A tryptophan on a β-strand is the most distinctive residue of this site on a dodecin domain-containing protein. The strand offers backbone hydrogen bonds, the indole ring a broad surface for packing, and a nearby helix a mixture of nonpolar and charged side chains.

Target sequence: MSGTVARITHISARSDTSFEDAVKIGVERAASTLRNVSGAWVKEQKVDIVDGRITTWQVVLEITFVLE

Starting minibinder, 94 residues: DSSNLYLVVQAASAKPGEEISKEGDNLLRIWIFRRVGDKVEAVAMYNYPNVSKAEIEDKVNDVAKKYGLEAEFPEDISLSGSDNEAFKKIFYSQ

Predicted starting complex, target first:
């Protein structure tokens, strides 16, 4: 087989701290279970608000990875 | 060593609850992360306020090239279910 096949999957992640932390958690989870992760796009970003404060940051990542 | 680098793109309309606009009022944040063992750490972050939908592609490509990466773009770069006000607040807190 010639050529490289890129695949897409989605991973949901949450942080009690920030969107940056939520993204890190999501990418770490993807990298631990998938090979050759090349990048991600944030497809969803949401917050939970309690008493006027953000308590949870949630993202859904579209992960691109390559099969060999 | 670009093999451990990840490009992550976060974009949203500056208008709450709206999809990515063709006009120049979108917020774009691009992360470069590096894998270190089983952890990931941020290497760089780029914020671009007031970008059009077309400019998003240009900025992502520029950053990717800087780190020896090639960007892949989803067919639909719109966000859904987005909380744009929370992102806007954090976007400008840097």
């Amino acid at each position: 087989m010639s050529g490289t096949v890129a695949r897409i999957t989605h991973i949901s992640a949450r942080s009690d701290t920030s969107f940056e932390d939520a993204v890190k958690i999501g990418v770490e989870r993807a990298a631990s279970t998938l090979r050759n992760v090349s990048g991600a796009w944030v497809k969803e970003q949401k917050v939970d608000i309690v008493d006027g404060r953000i308590t949870t940051w949630q993202v859904v990542l579209e992960i691109t990875f390559v099969l060999e | 060593d670009s093999s451990n680098l990840y490009l992550v793109v976060q974009a949203a309309s500056a208008k709450p609850g709206e999809e990515i606009s063709k006009e120049g009022d979108n917020l774009l944040r691009i992360w470069i992360f590096r894998r270190v063992g089983d952890k990931v750490e941020a290497v760089a972050m780029y914020n671009y306020p007031n970008v059009s939908k077309a400019e998003i592609e240009d900025k992502v490509n520029d950053v990717a090239k800087k780190y020896g990466l090639e960007a892949e773009f989803p067919e639909d770069i719109s966000l859904s279910g987005s909380d744009n006000e929370a992102f806007k607040k954090i976007f400008y807190s840097q």

The binder's first strand paired with target A40 and V42, while a long binder loop lay against the tryptophan, W41. All structures were computed rather than measured, as was every judgment of whether a change strengthened, weakened or preserved binding. Each mutant of the binder was made from, and compared with, the best design so far, called the template.

## Mutant 1

In K39->I/A42->E/P74->A, the original K39 had grazed target E28, A42 had grazed target E20 and K24, and P74 had rested on target W41. Following these changes, the binder was predicted to bind far more weakly, and the template stood. No reliable complex emerged, and the loss could not be assigned to any one change.

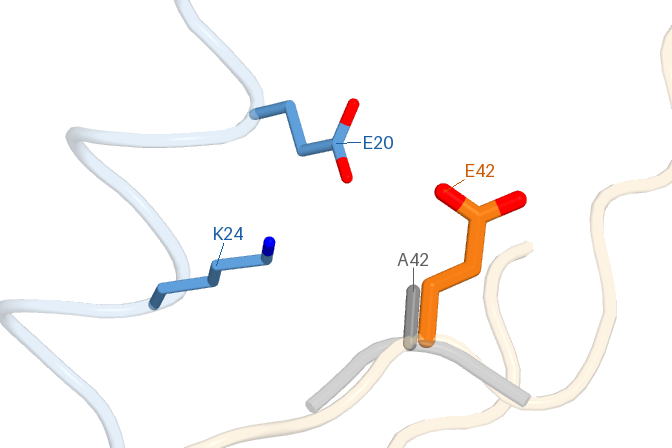
A42->E near target E20 and K24, overlaid on the template's pose, with the old side chain gray, the new one orange and target residues blue. In every panel, a dashed line is a polar contact in that particular model; the description keeps to bonds found in a majority of the models.

## Mutant 2

P74->D replaced only the proline lying against target W41. With it introduced, the computed affinity fell, and the change was dropped. The binder could not be placed with confidence, but a charged carboxylate was probably a poor substitute for a nonpolar ring against the indole.

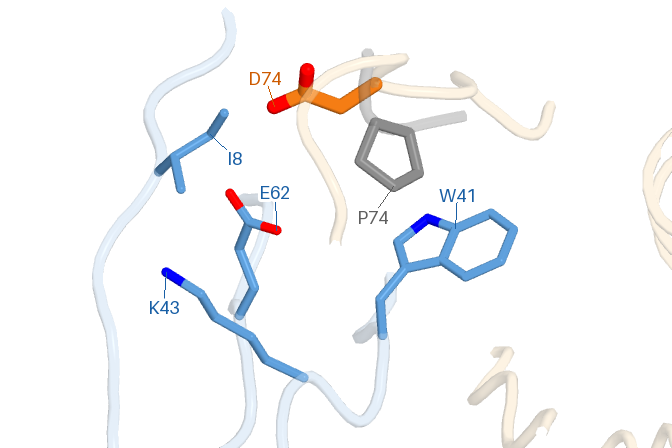
P74->D with target I8, W41, K43 and E62.

## Mutant 3

Y6->I exchanged a first-strand tyrosine that had touched target V27, A31 and V37. With this change, the binder was expected to bind more tightly, and it became the template. Isoleucine kept the contacts with both valines, and binder K39 settled against target E28. A compact, β-branched side chain may have suited both the strand and this nonpolar patch.

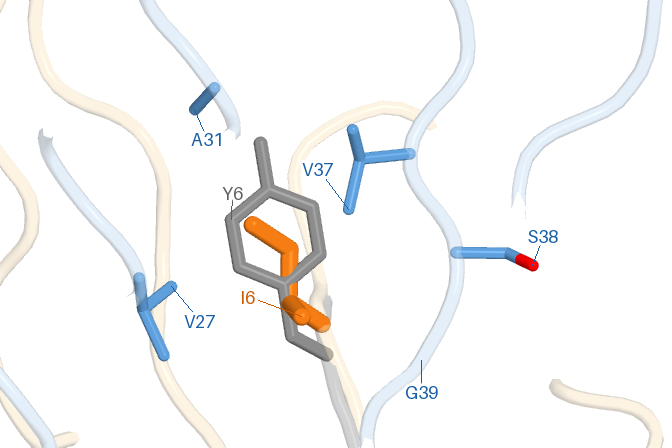
Y6->I among target V27, A31, V37, S38 and G39.

## Mutant 4

Before V8->R/D83->E/A86->K, V8 had contacted target A40, D83 target Q45 and K46, and A86 target V47. Relative to the template, the combination was predicted to strongly disfavor complex formation and was discarded. It gave no dependable structure. Long, charged side chains at the nonpolar contacts of positions 8 and 86 were a plausible cause.

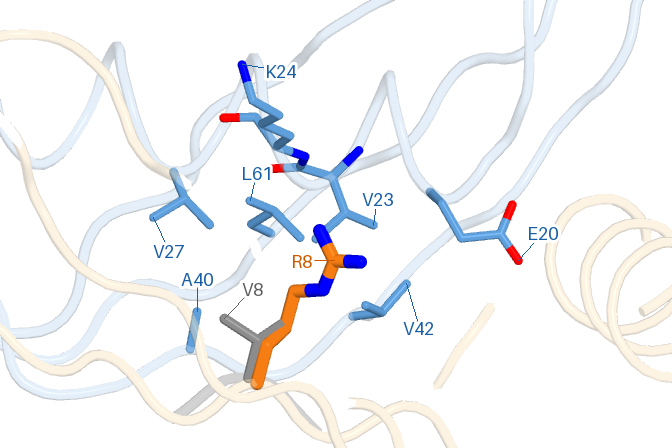
V8->R overlaid on the template's pose, near target V23, V27, A40 and V42.

## Mutant 5

F87->M altered a second-helix residue that had leaned on target Q45. Following the change, the modelled binder bound more strongly, and methionine was carried forward. It reached target F19 as well as Q45, while target V47 traded binder A86 for I90. The flexible thioether chain perhaps fitted this space more easily than a rigid ring.

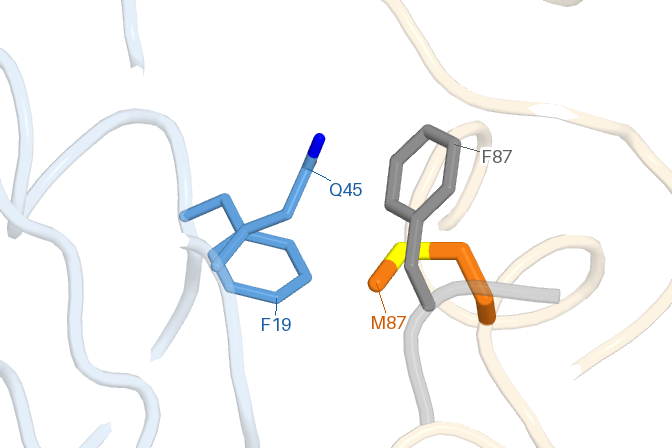
F87->M beside target F19 and Q45.

## Mutant 6

A42->K lengthened a third-strand residue that had no persistent contact with the target. With lysine introduced, the predicted affinity rose, and this mutant became the template. K42 formed a salt bridge with target E20, which also gained a hydrogen bond from binder W31. The benefit could have come from the longer side chain's reach, and did not necessarily depend on its charge.

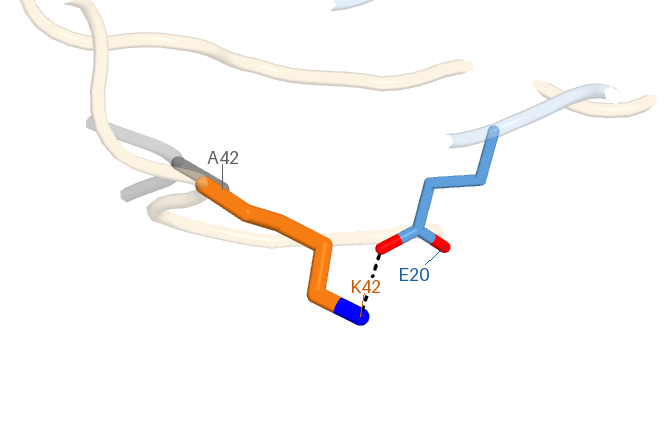
A42->K beside target E20.

## Mutant 7

In V8->E/A12->V/L79->D, V8 had nestled against target V23 and A40, A12 had brushed target Q45, and L79 had lain along target K43. With these changes, the binder was expected to bind much less tightly, and none was kept. Its placement was uncertain. As in mutant 4, burying a charge at position 8 may have been costly, though neither mutant isolated that change.

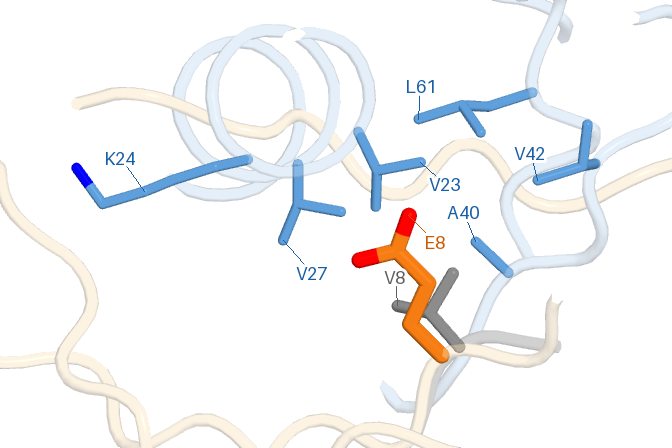
V8->E overlaid on the template's pose, near target V23, V27, A40 and V42.

## Mutant 8

Before E72->H/S80->D/I90->D, E72 had touched target T64 and hydrogen-bonded through its backbone to target W41. S80 had skimmed target Q45, and I90 had met target F19 and V47. Relative to the template, the set was predicted to favor complex formation, and all three changes were adopted.

H72 preserved the glutamate's contacts, D80 lightly touched target K43, and D90 stayed against target F19. Binder S82 and D83 gained hydrogen bonds to target Q45, the latter between backbones, and binder A86 reached target F19. A better-seated loop may explain the gain, but no single change could be credited.

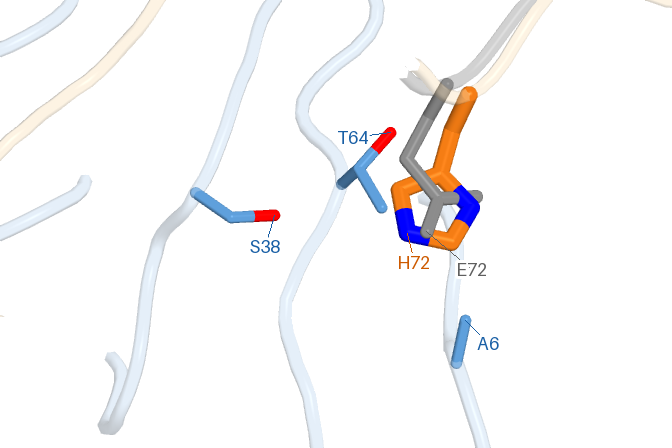
E72->H with target A6, S38 and T64.

## Mutant 9

In I6->T/W31->S/P74->L, I6 had covered target V27 and V37 through G39, W31 had engaged target E20 and V23, and P74 had rested on target W41. Following these changes, predicted binding was far weaker, and the template was retained.

T6 hydrogen-bonded to the backbone of target V37 but packed less widely, S31 made no lasting contact, and L74 lay against target T64 and F65 instead of W41. New hydrogen bonds apparently could not repay the combined loss of nonpolar packing.

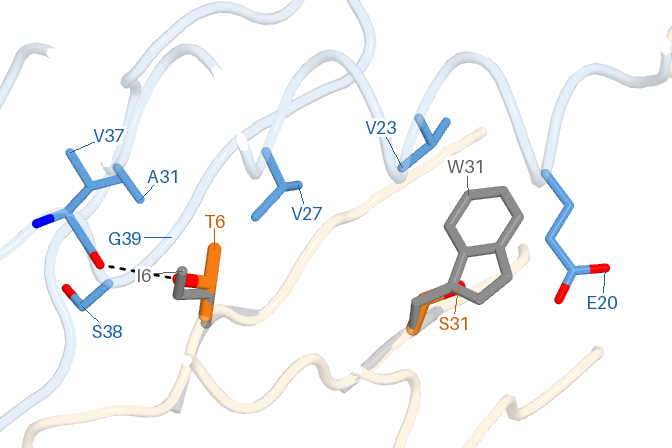
I6->T/W31->S with target E20, V23, V27, V37 and S38.

## Mutant 10

L7->S/V9->M/D83->L involved three residues whose backbones had paired with the target's: L7 with S38 and A40, V9 with A40 and V42, and D83 with Q45. V9 had also touched target W41. With the set introduced, the computed affinity fell sharply, and it was dropped. No trustworthy pose resulted. Side chains help hold a backbone in place, so the strand pairing may have been disturbed indirectly.

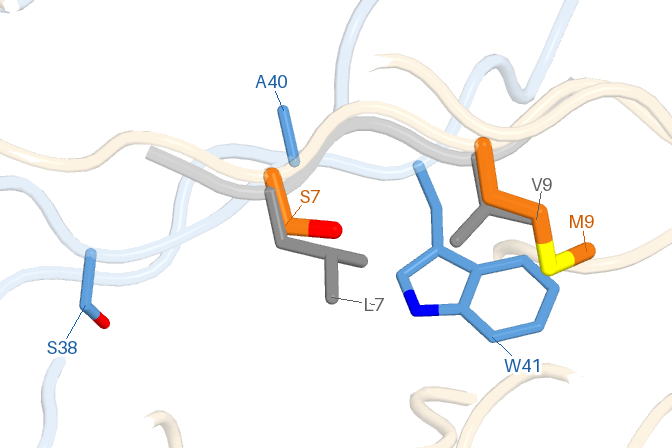
L7->S/V9->M overlaid on the template's pose, beside target S38, A40 and W41.

## Mutant 11

Before S82->H/A86->L/M87->Q, S82 had hydrogen-bonded to target Q45, M87 had pressed against the same glutamine, and A86 had touched target F19 and V47. With these changes, the binder was expected to bind about as tightly, so the template stayed. H82 lost steady contact and Q87 only grazed the glutamine, whereas L86 kept both partners and binder L79 gained target V42 and E44. Either this region was tolerant or gains offset losses.

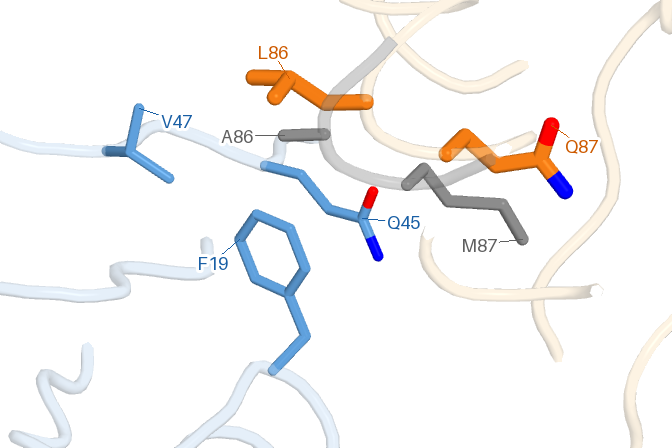
A86->L/M87->Q with target F19, Q45 and V47.

## Mutant 12

K42->E reversed the charge of the lysine paired with target E20. Relative to the template, it seemed to leave modelled complex formation essentially unaffected, and lysine remained. E42 now sat near a like charge, and binder W31 lost its hydrogen bond to target E20. Neither that bond nor the salt bridge therefore appeared essential, and side-chain length offered a likelier explanation for mutant 6.

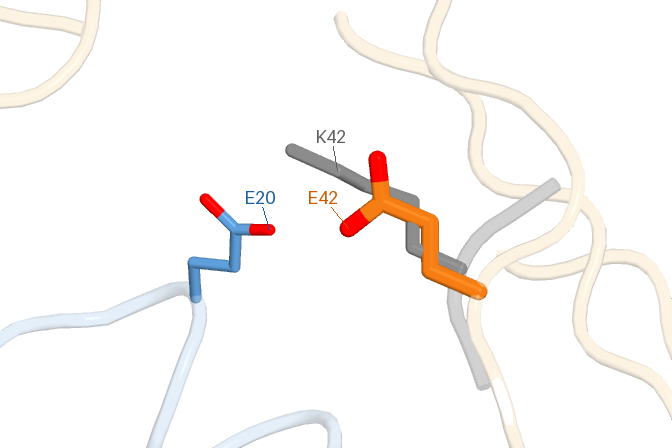
K42->E beside target E20.

## Mutant 13

D90->V replaced a second-helix aspartate that had lain against target F19. Following the change, the binder was predicted to bind more weakly, and aspartate was kept. V90 touched target I54 instead, while binder I6, V8 and Q10 lost packing against target S38, V23 and Q45, respectively. Valine is a poor helix former and may have shifted the fit, although other contacts were gained and the cause remained unclear.

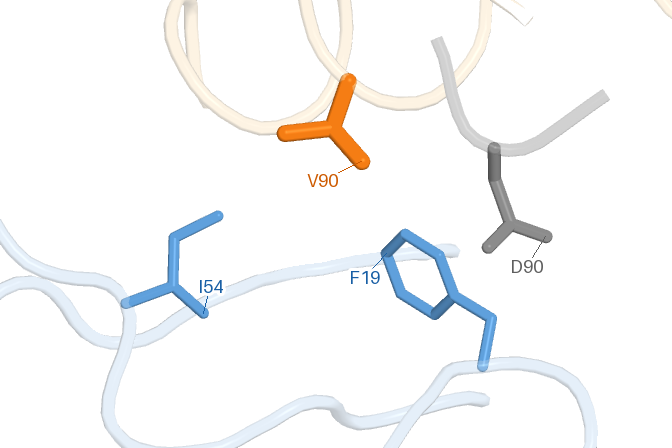
D90->V near target F19 and I54, with the template overlaid on the mutant's pose.

## Mutant 14

R29->N shortened a second-strand residue that had only brushed target F19. With asparagine introduced, the predicted affinity held roughly steady, and the template was unchanged. N29 had no regular partner on the target, which suggested that the arginine's glancing contact had contributed little.

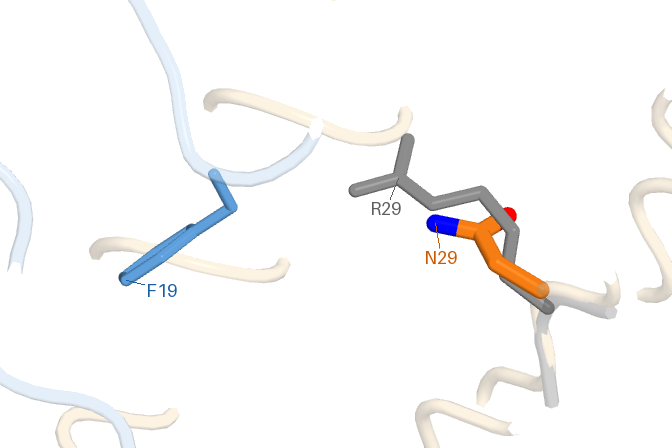
R29->N near target F19.

## Mutant 15

D83->G removed the side chain of a loop residue whose backbone had paired with target Q45. With glycine, the binder was expected to bind about as tightly as before, and the change was not adopted. G83 merely skimmed target F19, Q45 and K46, and the hydrogen bonds from binder positions 82 and 83 disappeared. Those bonds thus seemed dispensable, weakening them as an explanation for mutant 8.

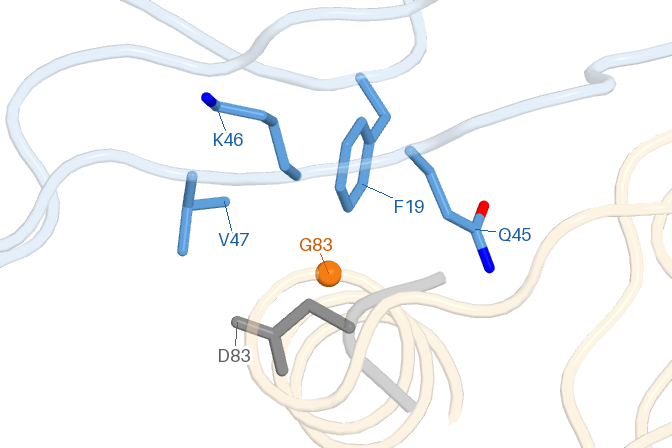
D83->G with target F19, Q45, K46 and V47.

## Mutant 16

L7->E altered a first-strand residue whose backbone had paired with target S38 and A40. Relative to the template, this single change was predicted to strongly disfavor complex formation, and leucine stayed. No convincing complex was obtained. Glutamate can make the same backbone bonds, so those contacts did not explain the loss. The leucine may instead have supported the strand through nonpolar packing, which would also fit mutant 10, with serine here.

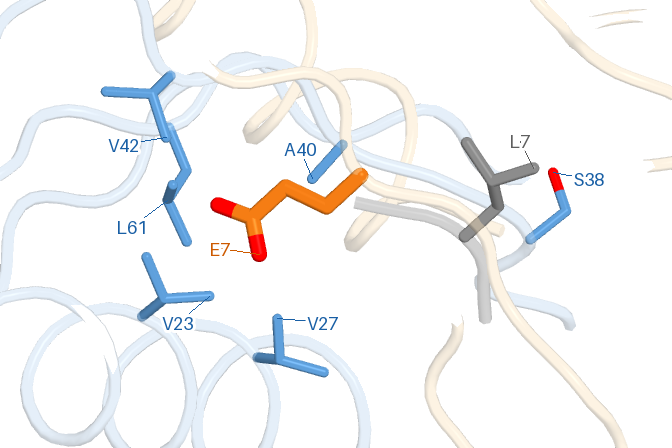
L7->E overlaid on the template's pose, with target V23, V27, S38, A40 and V42.

## Mutant 17

D83->H again changed the loop residue paired with the backbone of target Q45. Following this change, the modelled binder bound about as strongly as before, and aspartate was retained. H83 lay along target Q45, K46 and V47 and hydrogen-bonded to the valine's backbone, while binder S82 lost its bond to the glutamine. With aspartate, glycine and histidine faring alike, position 83 appeared permissive.

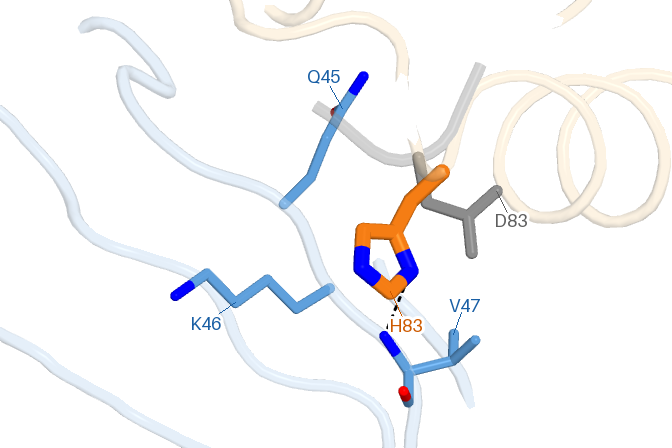
D83->H beside target Q45, K46 and V47.

## What the predictions favored

The best design carried Y6->I/A42->K/E72->H/S80->D/F87->M/I90->D. It was predicted to bind far better than the starting design, and its interface was modelled with confidence.

Its sequence: DSSNLILVVQAASAKPGEEISKEGDNLLRIWIFRRVGDKVEKVAMYNYPNVSKAEIEDKVNDVAKKYGLEAHFPEDISLDGSDNEAMKKDFYSQ

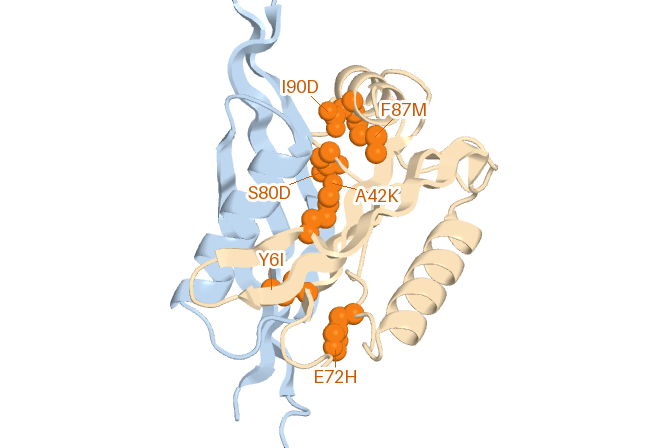
The whole final complex, with the target pale blue, the binder pale orange and side chains differing from the start as orange spheres.

The predictions favored a nonpolar binder strand paired with the target backbone from S38 to V42, with isoleucine preferred to tyrosine at position 6, followed by L7, V8 and V9. Binder V9, V60, F73, P74 and I77 surrounded target W41 with nonpolar surface, while the aromatic W31 and F33, together with V40, covered the target helix.

Toward the edges, they favored flexible methionine over phenylalanine at binder position 87, a long side chain of either charge at 42, and aspartate over valine at 90. Positions 29 and 83 tolerated the single changes tried. The clearest things to avoid were acidic residues at binder positions 7 and 74. On the less direct evidence of combined changes, the predictions also argued against a charge at 8 and small polar residues at 6 and 31.